Designing a nanobody against a HupH C-terminal domain protein

The target is a HupH hydrogenase expression protein C-terminal domain-containing protein from Pseudomonadota: MGCEVSASCGTEIETGNTLPILHEIQHALQRLIKEGETTTIDLRAIPLAPGEEQRLETLLGQGEVKAQVDALGETTIQECGVAGVWLITHFNSEEEILGKFIEVTSMPSILESQHEDIREGVEQLSRLLNQAQ

The starting nanobody, numbered sequentially rather than by an antibody scheme, is: QVQLVESGGGLVQPGGSLRLSCAASGSISSLNLVGWYRQAPGEQRESVASMNSGGSTNYADSVKGRFTISRDNAKNTVALQMNSLKPEDTAVYYCHAARYYSSGPAEYWGQGTQVTVSS

The two are predicted to dock like this:
Amino acid sequence: MGCEVSASCGTEIETGNTLPILHEIQHALQRLIKEGETTTIDLRAIPLAPGEEQRLETLLGQGEVKAQVDALGETTIQECGVAGVWLITHFNSEEEILGKFIEVTSMPSILESQHEDIREGVEQLSRLLNQAQ
Amino acid sequence: QVQLVESGGGLVQPGGSLRLSCAASGSISSLNLVGWYRQAPGEQRESVASMNSGGSTNYADSVKGRFTISRDNAKNTVALQMNSLKPEDTAVYYCHAARYYSSGPAEYWGQGTQVTVSS
């Protein structure tokens, strides 16, 4: 049933994409275990009704790890109730969602310190040690 | 990789109008955020206006009601219509865009265009 004239044109209907996404996550977890392959799913590139997106997140649940990164705006990283599955949400300063991803991995890449930052950290600590003298 | 080039800056009298344009080398439809920043001499760069991919806009309080951001995905451009300009609006204006990945944002900046409001 498509969008009817006035009655359906403002009404969102379910896309049926929640279950296929869960199956893709299952396959991604299998690839992660067997081959070490990480997978990223861009939830904003997939047609989902607002209720379907929330249902997917509810089904995946919440795990034990939550992190926050401040960059251009806030980014939240939440381990789902399924190990190896992570929900990453980017916000602007007005708390609007700019991007939302599922990353299937043992460790989300956004949480790793970059080598360039670590090199600067060595110099930063040297400066701090000099100041403490 | 996206390159941004601004145009439309110049000298205008107080109360006048200017329209800035930003041409992108890549498709702007794939960008999660487009917008304009400005920087006056001795000041920090500040956000002026932004638009997300869904069309929601945000403006600095100092420009609300006077400035309007728009985009044209077919022409691959972002515009800032600036009306009722004040001397305080004098600055270099920068086009800005961001695309978000699970690993974080990728930001793109133009080189800037000067806007001077002076009698």
């Amino acid at each position: 049933m498509g969008c009817e004239v006035s009655a359906s044109c403002g009404t969102e209907i379910e896309t049926g994409n929640t279950l296929p996404i869960l199956h893709e996550i299952q396959h991604a977890l299998q690839r992660l275990i067997k081959e070490g392959e990480t997978t990223t799913i861009d939830l904003r590139a997939i047609p989902l009704a607002p209720g379907e997106e929330q249902r997917l997140e509810t089904l995946l649940g919440q795990g034990e790890v939550k992190a926050q990164v401040d960059a251009l705006g806030e980014t939240t990283i939440q381990e789902c109730g399924v190990a190896g599955v992570w929900l990453i949400t980017h916000f602007n300063s007005e708390e609007e969602i700019l991007g939302k991803f599922i990353e299937v991995t043992s460790m989300p890449s956004i949480l790793e310190s970059q080598h360039e930052d670590i090199r600067e950290g060595v110099e930063q600590l040297s400066r701090l040690l000099n100041q403490a003298q | 990789q996206v390159q941004l080039v601004e145009s439309g800056g110049g000298l205008v009298q107080p109360g006048g109008s200017l329209r800035l344009s930003c041409a992108a080398s890549g498709s702007i439809s794939s960008l999660n955020l487009v917008g304009w920043y400005r920087q006056a001499p001795g000041e920090q760069r500040e956000s002026v206006a932004s638009m997300n991919s869904g069309g929601s806009t945000n403006y600095a309080d100092s420009v609300k009601g006077r400035f309007t951001i728009s985009r044209d995905n077919a022409k691959n451009t972002v515009a800032l219509q600036m009306n009722s300009l004040k001397p305080e609006d004098t600055a270099v204006y920068y086009c800005h865009a961001a695309r978000y990945y699970s690993s974080g944002p990728a930001e793109y900046w133009g080189q800037g265009t000067q806007v001077t409001v002076s009698s």

All structures and binding effects described here are computed predictions, not measurements.

Round 1. Owing to Y100->F, S102->P and S103->R, all in CDR3, the predicted complex weakens greatly. In the starting design, Y100 packs against target L72, H90 and L98, S102 rests on target F101, and S103 only grazes target S109 and I110. The variant has no reliable binding pose, so its contacts cannot be read. It loses a hydroxyl at 100, constrains the backbone at 102 and adds a long, charged side chain at 103, and any of these could be responsible. The starting design remains the incumbent, the best design so far.

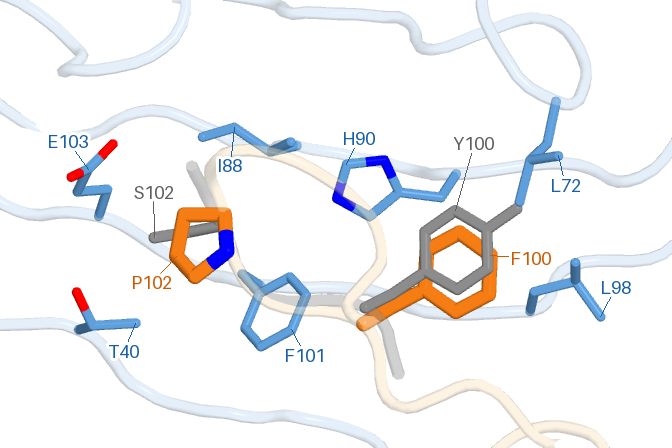
Y100->F and S102->P near target L72, H90, L98 and F101, with old side chains in gray, new ones in orange and target residues in blue. These views use one predicted model apiece and draw its polar contacts as dashes; a bond that most other predictions lack is treated as absent in the text.

Round 2. On this prediction, S103->F in CDR3 would make binding about the same. Like the serine, the phenylalanine merely brushes the helical target residues S109 and I110. A hydrophobic ring generally helps only when it is buried against something, and this position seems to lie at the rim of the interface, with room for bulk but little reward for it. The substitution is not kept.

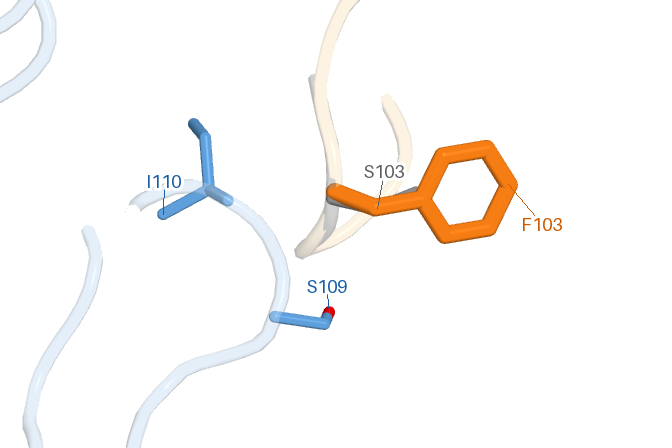
S103->F beside target S109 and I110.

Round 3. If S56->R in CDR2 and Y100->L and A106->Q in CDR3 are made, the binder is predicted to bind the target better. S56 donates a hydrogen bond to target E96, whereas R56 lies against that glutamate and forms a salt bridge with it, a natural pairing for an acidic loop. L100 retains the tyrosine's contacts with target H90 and L98 and trades L72 for F101, suggesting that a compact aliphatic group suits this strand surface. Position 106 has no steady contact before or after.

Elsewhere, binder N58 gains a hydrogen bond to target E96, S102 gains one to target E103, and A98 meets target L72. Binder N32 loses its packing and backbone hydrogen bond with target L98, and N52 loses its bond to target E96. The credit cannot be divided among the three substitutions, and all enter the new incumbent.

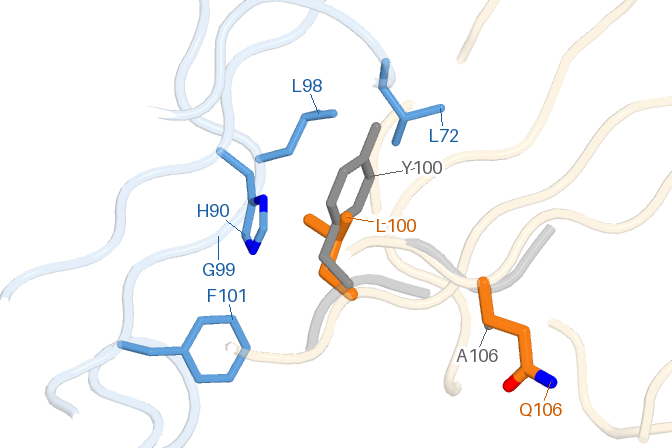
Y100->L and A106->Q, shown with target L72, H90, L98 and F101.

Round 4. Owing to S102->F in CDR3, the modelled complex becomes much weaker. The incumbent's serine packs on target F101 and hydrogen-bonds to target E103, while the variant finds no dependable pose. Because the substitution is made alone, the loss belongs to it. Phenylalanine cannot make the serine's hydrogen bond and, probably more important, is too large for a position so close to the target's strands. The incumbent stands.

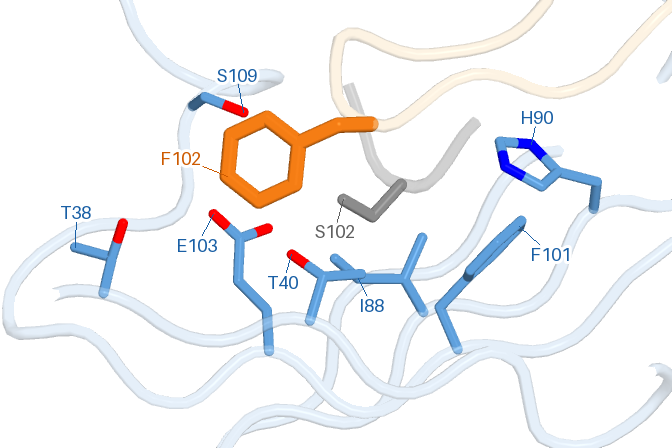
S102->F laid onto the earlier design's pose, among target T40, I88, H90, F101 and E103.

Round 5. On this prediction, Y101->W, S103->Y and E107->V in CDR3 would make binding far weaker. In the incumbent, Y101 hydrogen-bonds through its backbone to target H90, S103 skims target S109 and I110, and E107 lies against target L72. No convincing pose emerges for the variant. Since a ring at 103 is tolerated in round 2, suspicion leans toward the other changes: tryptophan might displace the backbone at 101, and valine might be too short to reach target L72. None is kept.

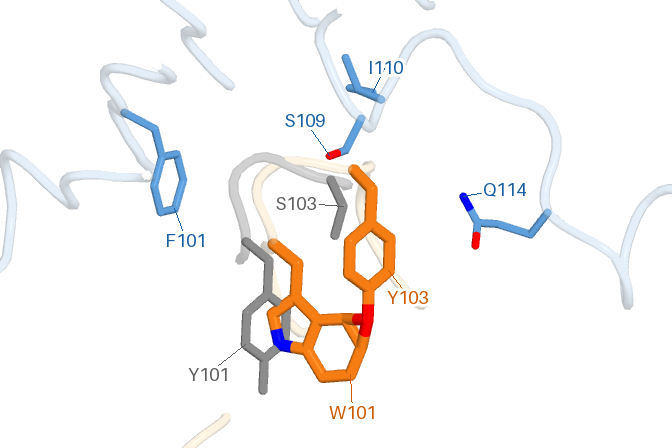
Y101->W and S103->Y near target F101, S109, I110 and Q114.

Round 6. If L31->F is made in CDR1, the binder is expected to bind about equally well. Neither side chain touches the target consistently, so the larger hydrophobic surface has no evident partner. The contact between binder A98 and target L72 disappears without apparent cost. The incumbent keeps L31.

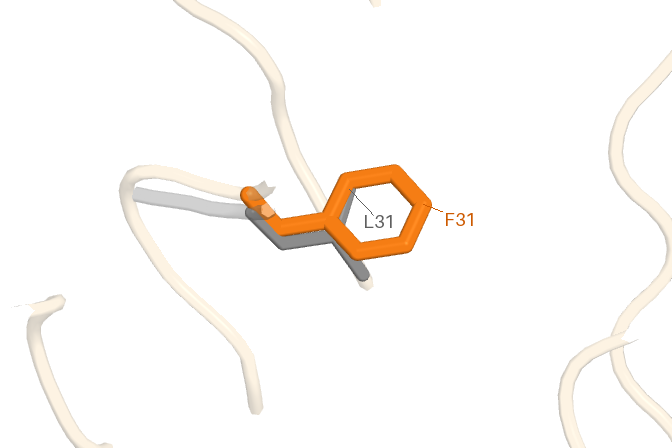
L31->F, with no target residue close enough to be drawn.

Round 7. Owing to R56->M in CDR2 with H96->S and L100->F in CDR3, the computed complex weakens sharply. Methionine has much of arginine's length but no charge, so it cannot preserve the salt bridge with target E96. Phenylalanine puts a rigid ring where L100 fits against target H90, L98 and F101, and serine shortens a residue that only just reaches target L72. With no trustworthy pose, these possible causes cannot be separated. The incumbent is unchanged.

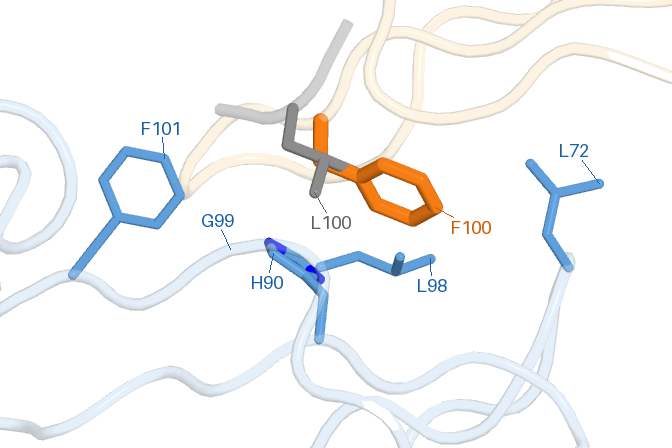
L100->F among target L72, H90, L98 and F101.

Round 8. On this prediction, N52->V in CDR2 with P105->W and E107->M in CDR3 would make binding much weaker. In the incumbent, N52 lightly touches target E96 and L98, P105 packs on target A71 and L72, and E107 also meets L72. All the replacements are hydrophobic, yet the variant has no credible pose. Tryptophan may overfill the space beside the target loop, and valine removes a polar group near a glutamate, but neither explanation is tested alone. All three are discarded.

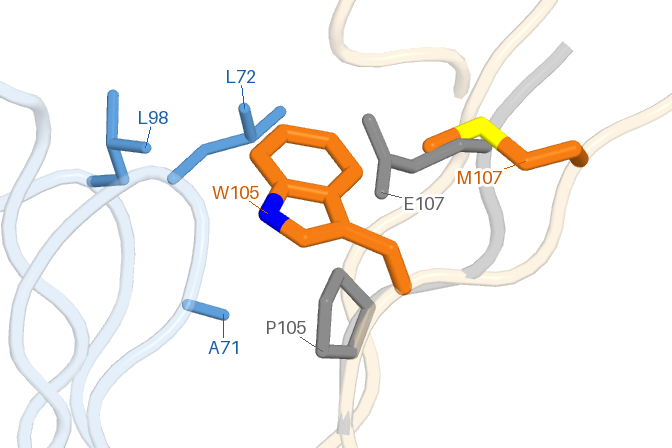
P105->W and E107->M near target A71, L72 and L98.

Round 9. If N32->L in CDR1 and S102->F and S103->D in CDR3 are made, the binder is predicted to bind far worse. The incumbent's N32 makes only glancing contact with target L98, as S103 does with target S109 and I110. The variant cannot be placed with confidence. S102->F, which puts a bulky ring beside target F101 and E103, produces such a loss by itself in round 4, so little is learned about its companions except that they do not rescue it. The incumbent stays.

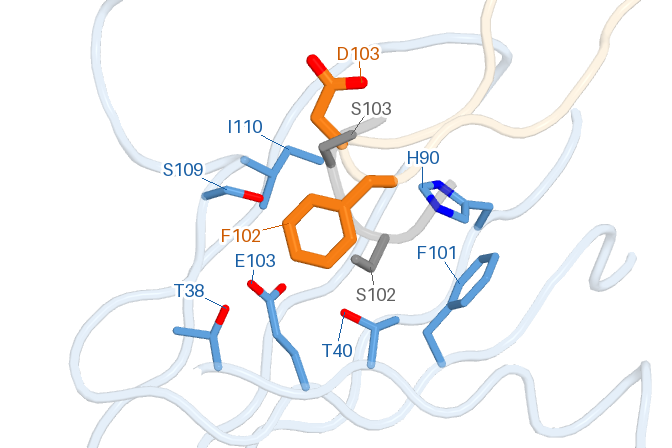
S102->F and S103->D laid onto the earlier design's pose, near target F101, E103, S109 and I110.

Round 10. Owing to L33->Y in CDR1 with L100->V and E107->Q in CDR3, the predicted complex loses much of its strength. Both of the incumbent's leucines pack on target L98, with L100 also covering target H90 and F101, while E107 rests on target L72. Tyrosine could crowd this patch and the shorter valine could leave a gap; glutamine keeps the shape of glutamate but drops its charge. No reliable pose is available to distinguish these effects, and none of the substitutions is retained.

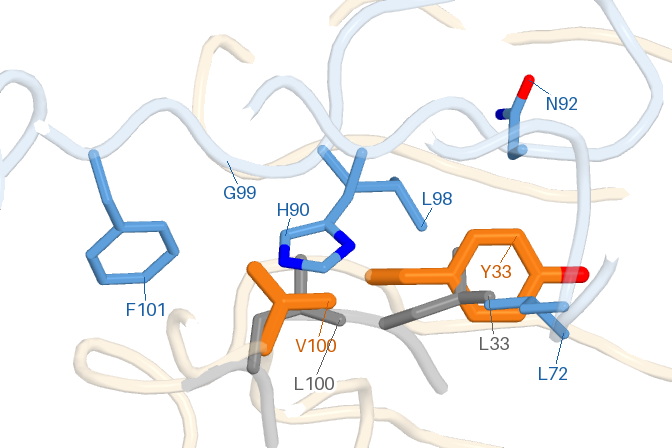
L33->Y and L100->V around target L72, H90, L98 and F101.

Round 11. On this prediction, S102->A, G104->S and P105->I in CDR3 would make binding stronger. A102 still packs on target F101 but gives up the hydrogen bond to target E103. That bond is therefore dispensable here, which supports size as the problem in round 4. I105 keeps the proline's contacts with target A71 and L72 and extends to H90, plausibly filling the space better. S104, like the glycine, only grazes target H90 and I110. Binder N32 regains its hydrogen bond to the backbone of target L98, while L100 loses contact with target F101. The gain belongs to the set, and all three are carried forward.

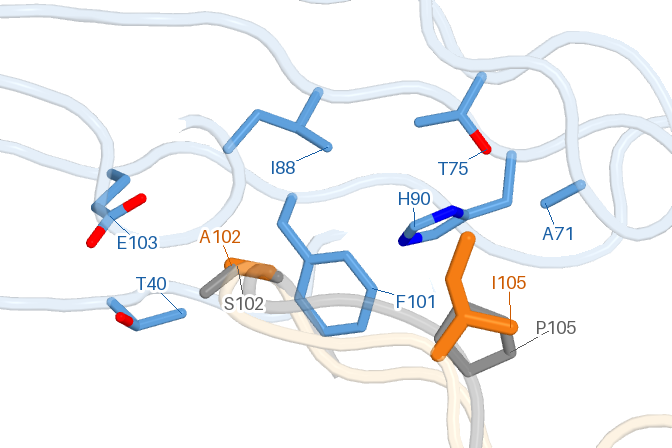
S102->A and P105->I near target A71, H90, F101 and E103.

Round 12. If G54->D is made in CDR2, the binder is expected to bind the target better. Neither residue has a steady target contact. Nearby binder N52, however, now hydrogen-bonds to target N92 and E96 and packs on target L98. The effect appears indirect: replacing a flexible glycine may settle CDR2 into a shape that presents N52 more favorably. This variant becomes the incumbent.

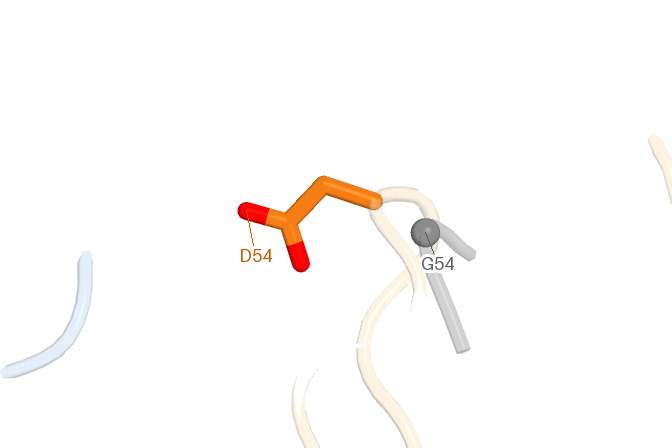
G54->D, which has no target residue near enough to show.

Round 13. Owing to L33->T in CDR1 with Y101->W and S103->P in CDR3, the modelled complex weakens severely. L33 now spans target L72 and L98, which a small, polar threonine is unlikely to do. Tryptophan at 101, or proline at the lightly contacting position 103, might distort the backbone that hydrogen-bonds to target H90. The variant has no dependable pose, so the cause is unresolved. The incumbent is retained.

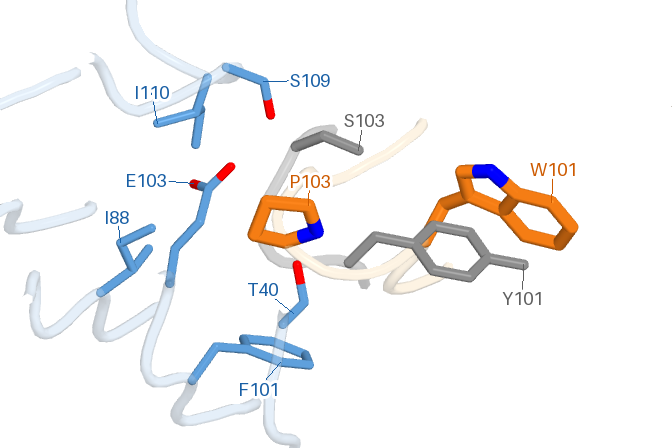
Y101->W and S103->P near target F101, E103, S109 and I110.

Round 14. On this prediction, N58->T in CDR2 with L100->Y and I105->P in CDR3 would make binding far weaker. N58 packs on target E94 and hydrogen-bonds to target E96, and threonine may lack the reach to do so. The other substitutions restore starting residues where L100 and I105 both meet target H90. No convincing pose results, although the starting design accommodates both Y100 and P105. Either N58 matters greatly or those residues no longer suit their altered surroundings. None is adopted.

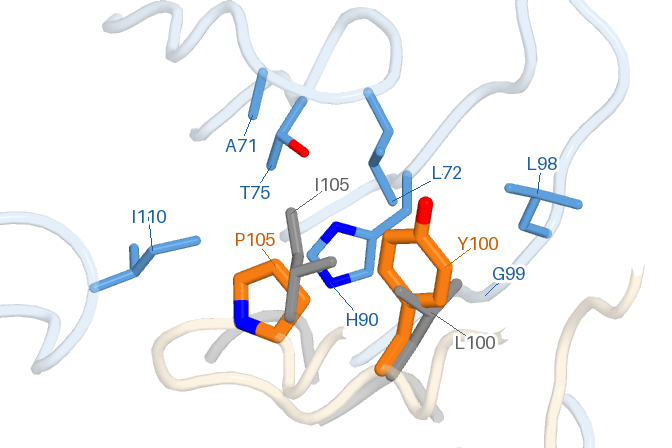
L100->Y and I105->P near target A71, L72, H90 and L98.

Round 15. If N52->S in CDR2 and A102->K and S103->P in CDR3 are made, the binder is predicted to bind much worse. Serine may be too short to maintain N52's hydrogen bonds to target N92 and E96, and proline constrains the loop at 103. Lysine could in principle pair with target E103, but it is far larger than the alanine that fits against target F101. Without a credible pose these remain inferences, and the incumbent holds.

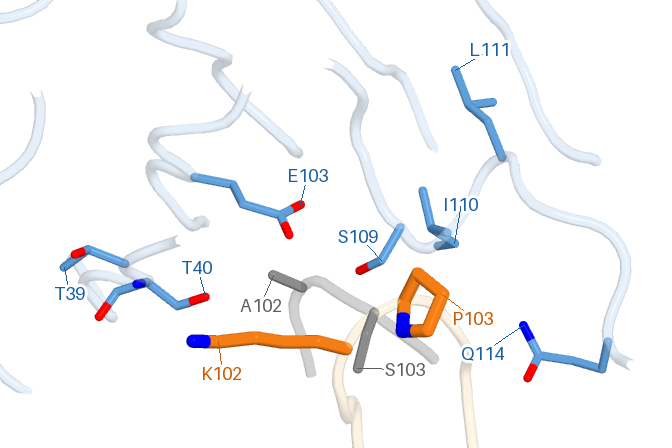
A102->K and S103->P laid onto the earlier design's pose, near target T40, E103, S109 and I110.

Round 16. Owing to S104->A in CDR3, the complex is predicted to stay about as strong as before. Both residues only brush target H90 and I110, so the serine hydroxyl seems to contribute little. The incumbent keeps S104.

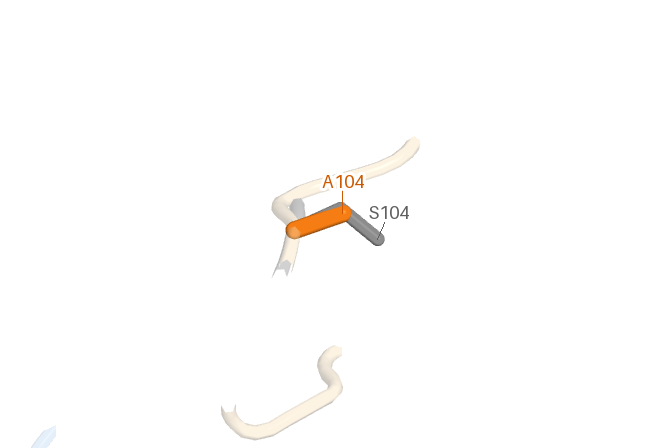
S104->A, drawn without target residues because none lies close enough.

The best design is that of round 12, carrying G54->D, S56->R, Y100->L, S102->A, G104->S, P105->I and A106->Q. It is predicted to bind far better than the starting nanobody, though its modelled interface is only moderately certain. Its sequence is: QVQLVESGGGLVQPGGSLRLSCAASGSISSLNLVGWYRQAPGEQRESVASMNSDGRTNYADSVKGRFTISRDNAKNTVALQMNSLKPEDTAVYYCHAARLYASSIQEYWGQGTQVTVSS

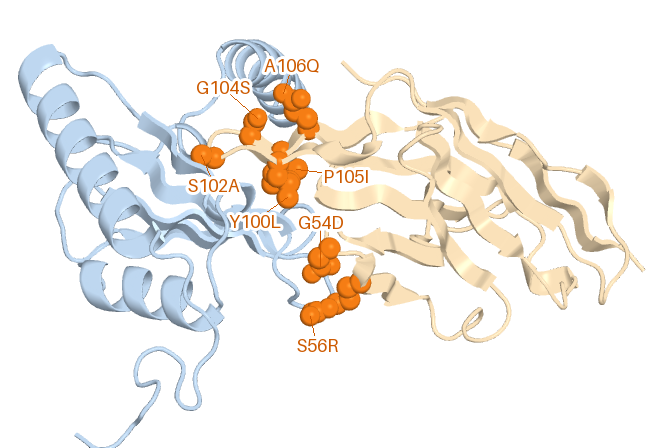
The whole final complex, with the target in pale blue, the binder in pale orange and the side chains that differ from the start as orange spheres.

Against this target, the predictions favor medium-sized aliphatic side chains over the patch formed by target A71, L72, H90 and L98. Binder L33, L100 and I105 supply them, with A98 and E107 also resting on target L72. The binder backbone hydrogen-bonds to target H90 at Y101, and N32 bonds to the backbone of target L98. Beside target F101, binder position 102 appears to need a small residue, alanine or serine.

At the target loop bearing N92, E94 and E96, the predictions favor polar and positive partners: asparagine at binder positions 52 and 58 and arginine at 56, apparently supported from outside the interface by aspartate at 54. Phenylalanine at binder position 31 or 103 and alanine at 104 make little difference. The clearest thing to avoid is a bulky side chain at 102. Replacing the interface leucines, removing the polar groups facing target E96, or introducing tryptophan or proline into CDR3 also accompanies large predicted losses, though only in combinations that leave the individual causes uncertain.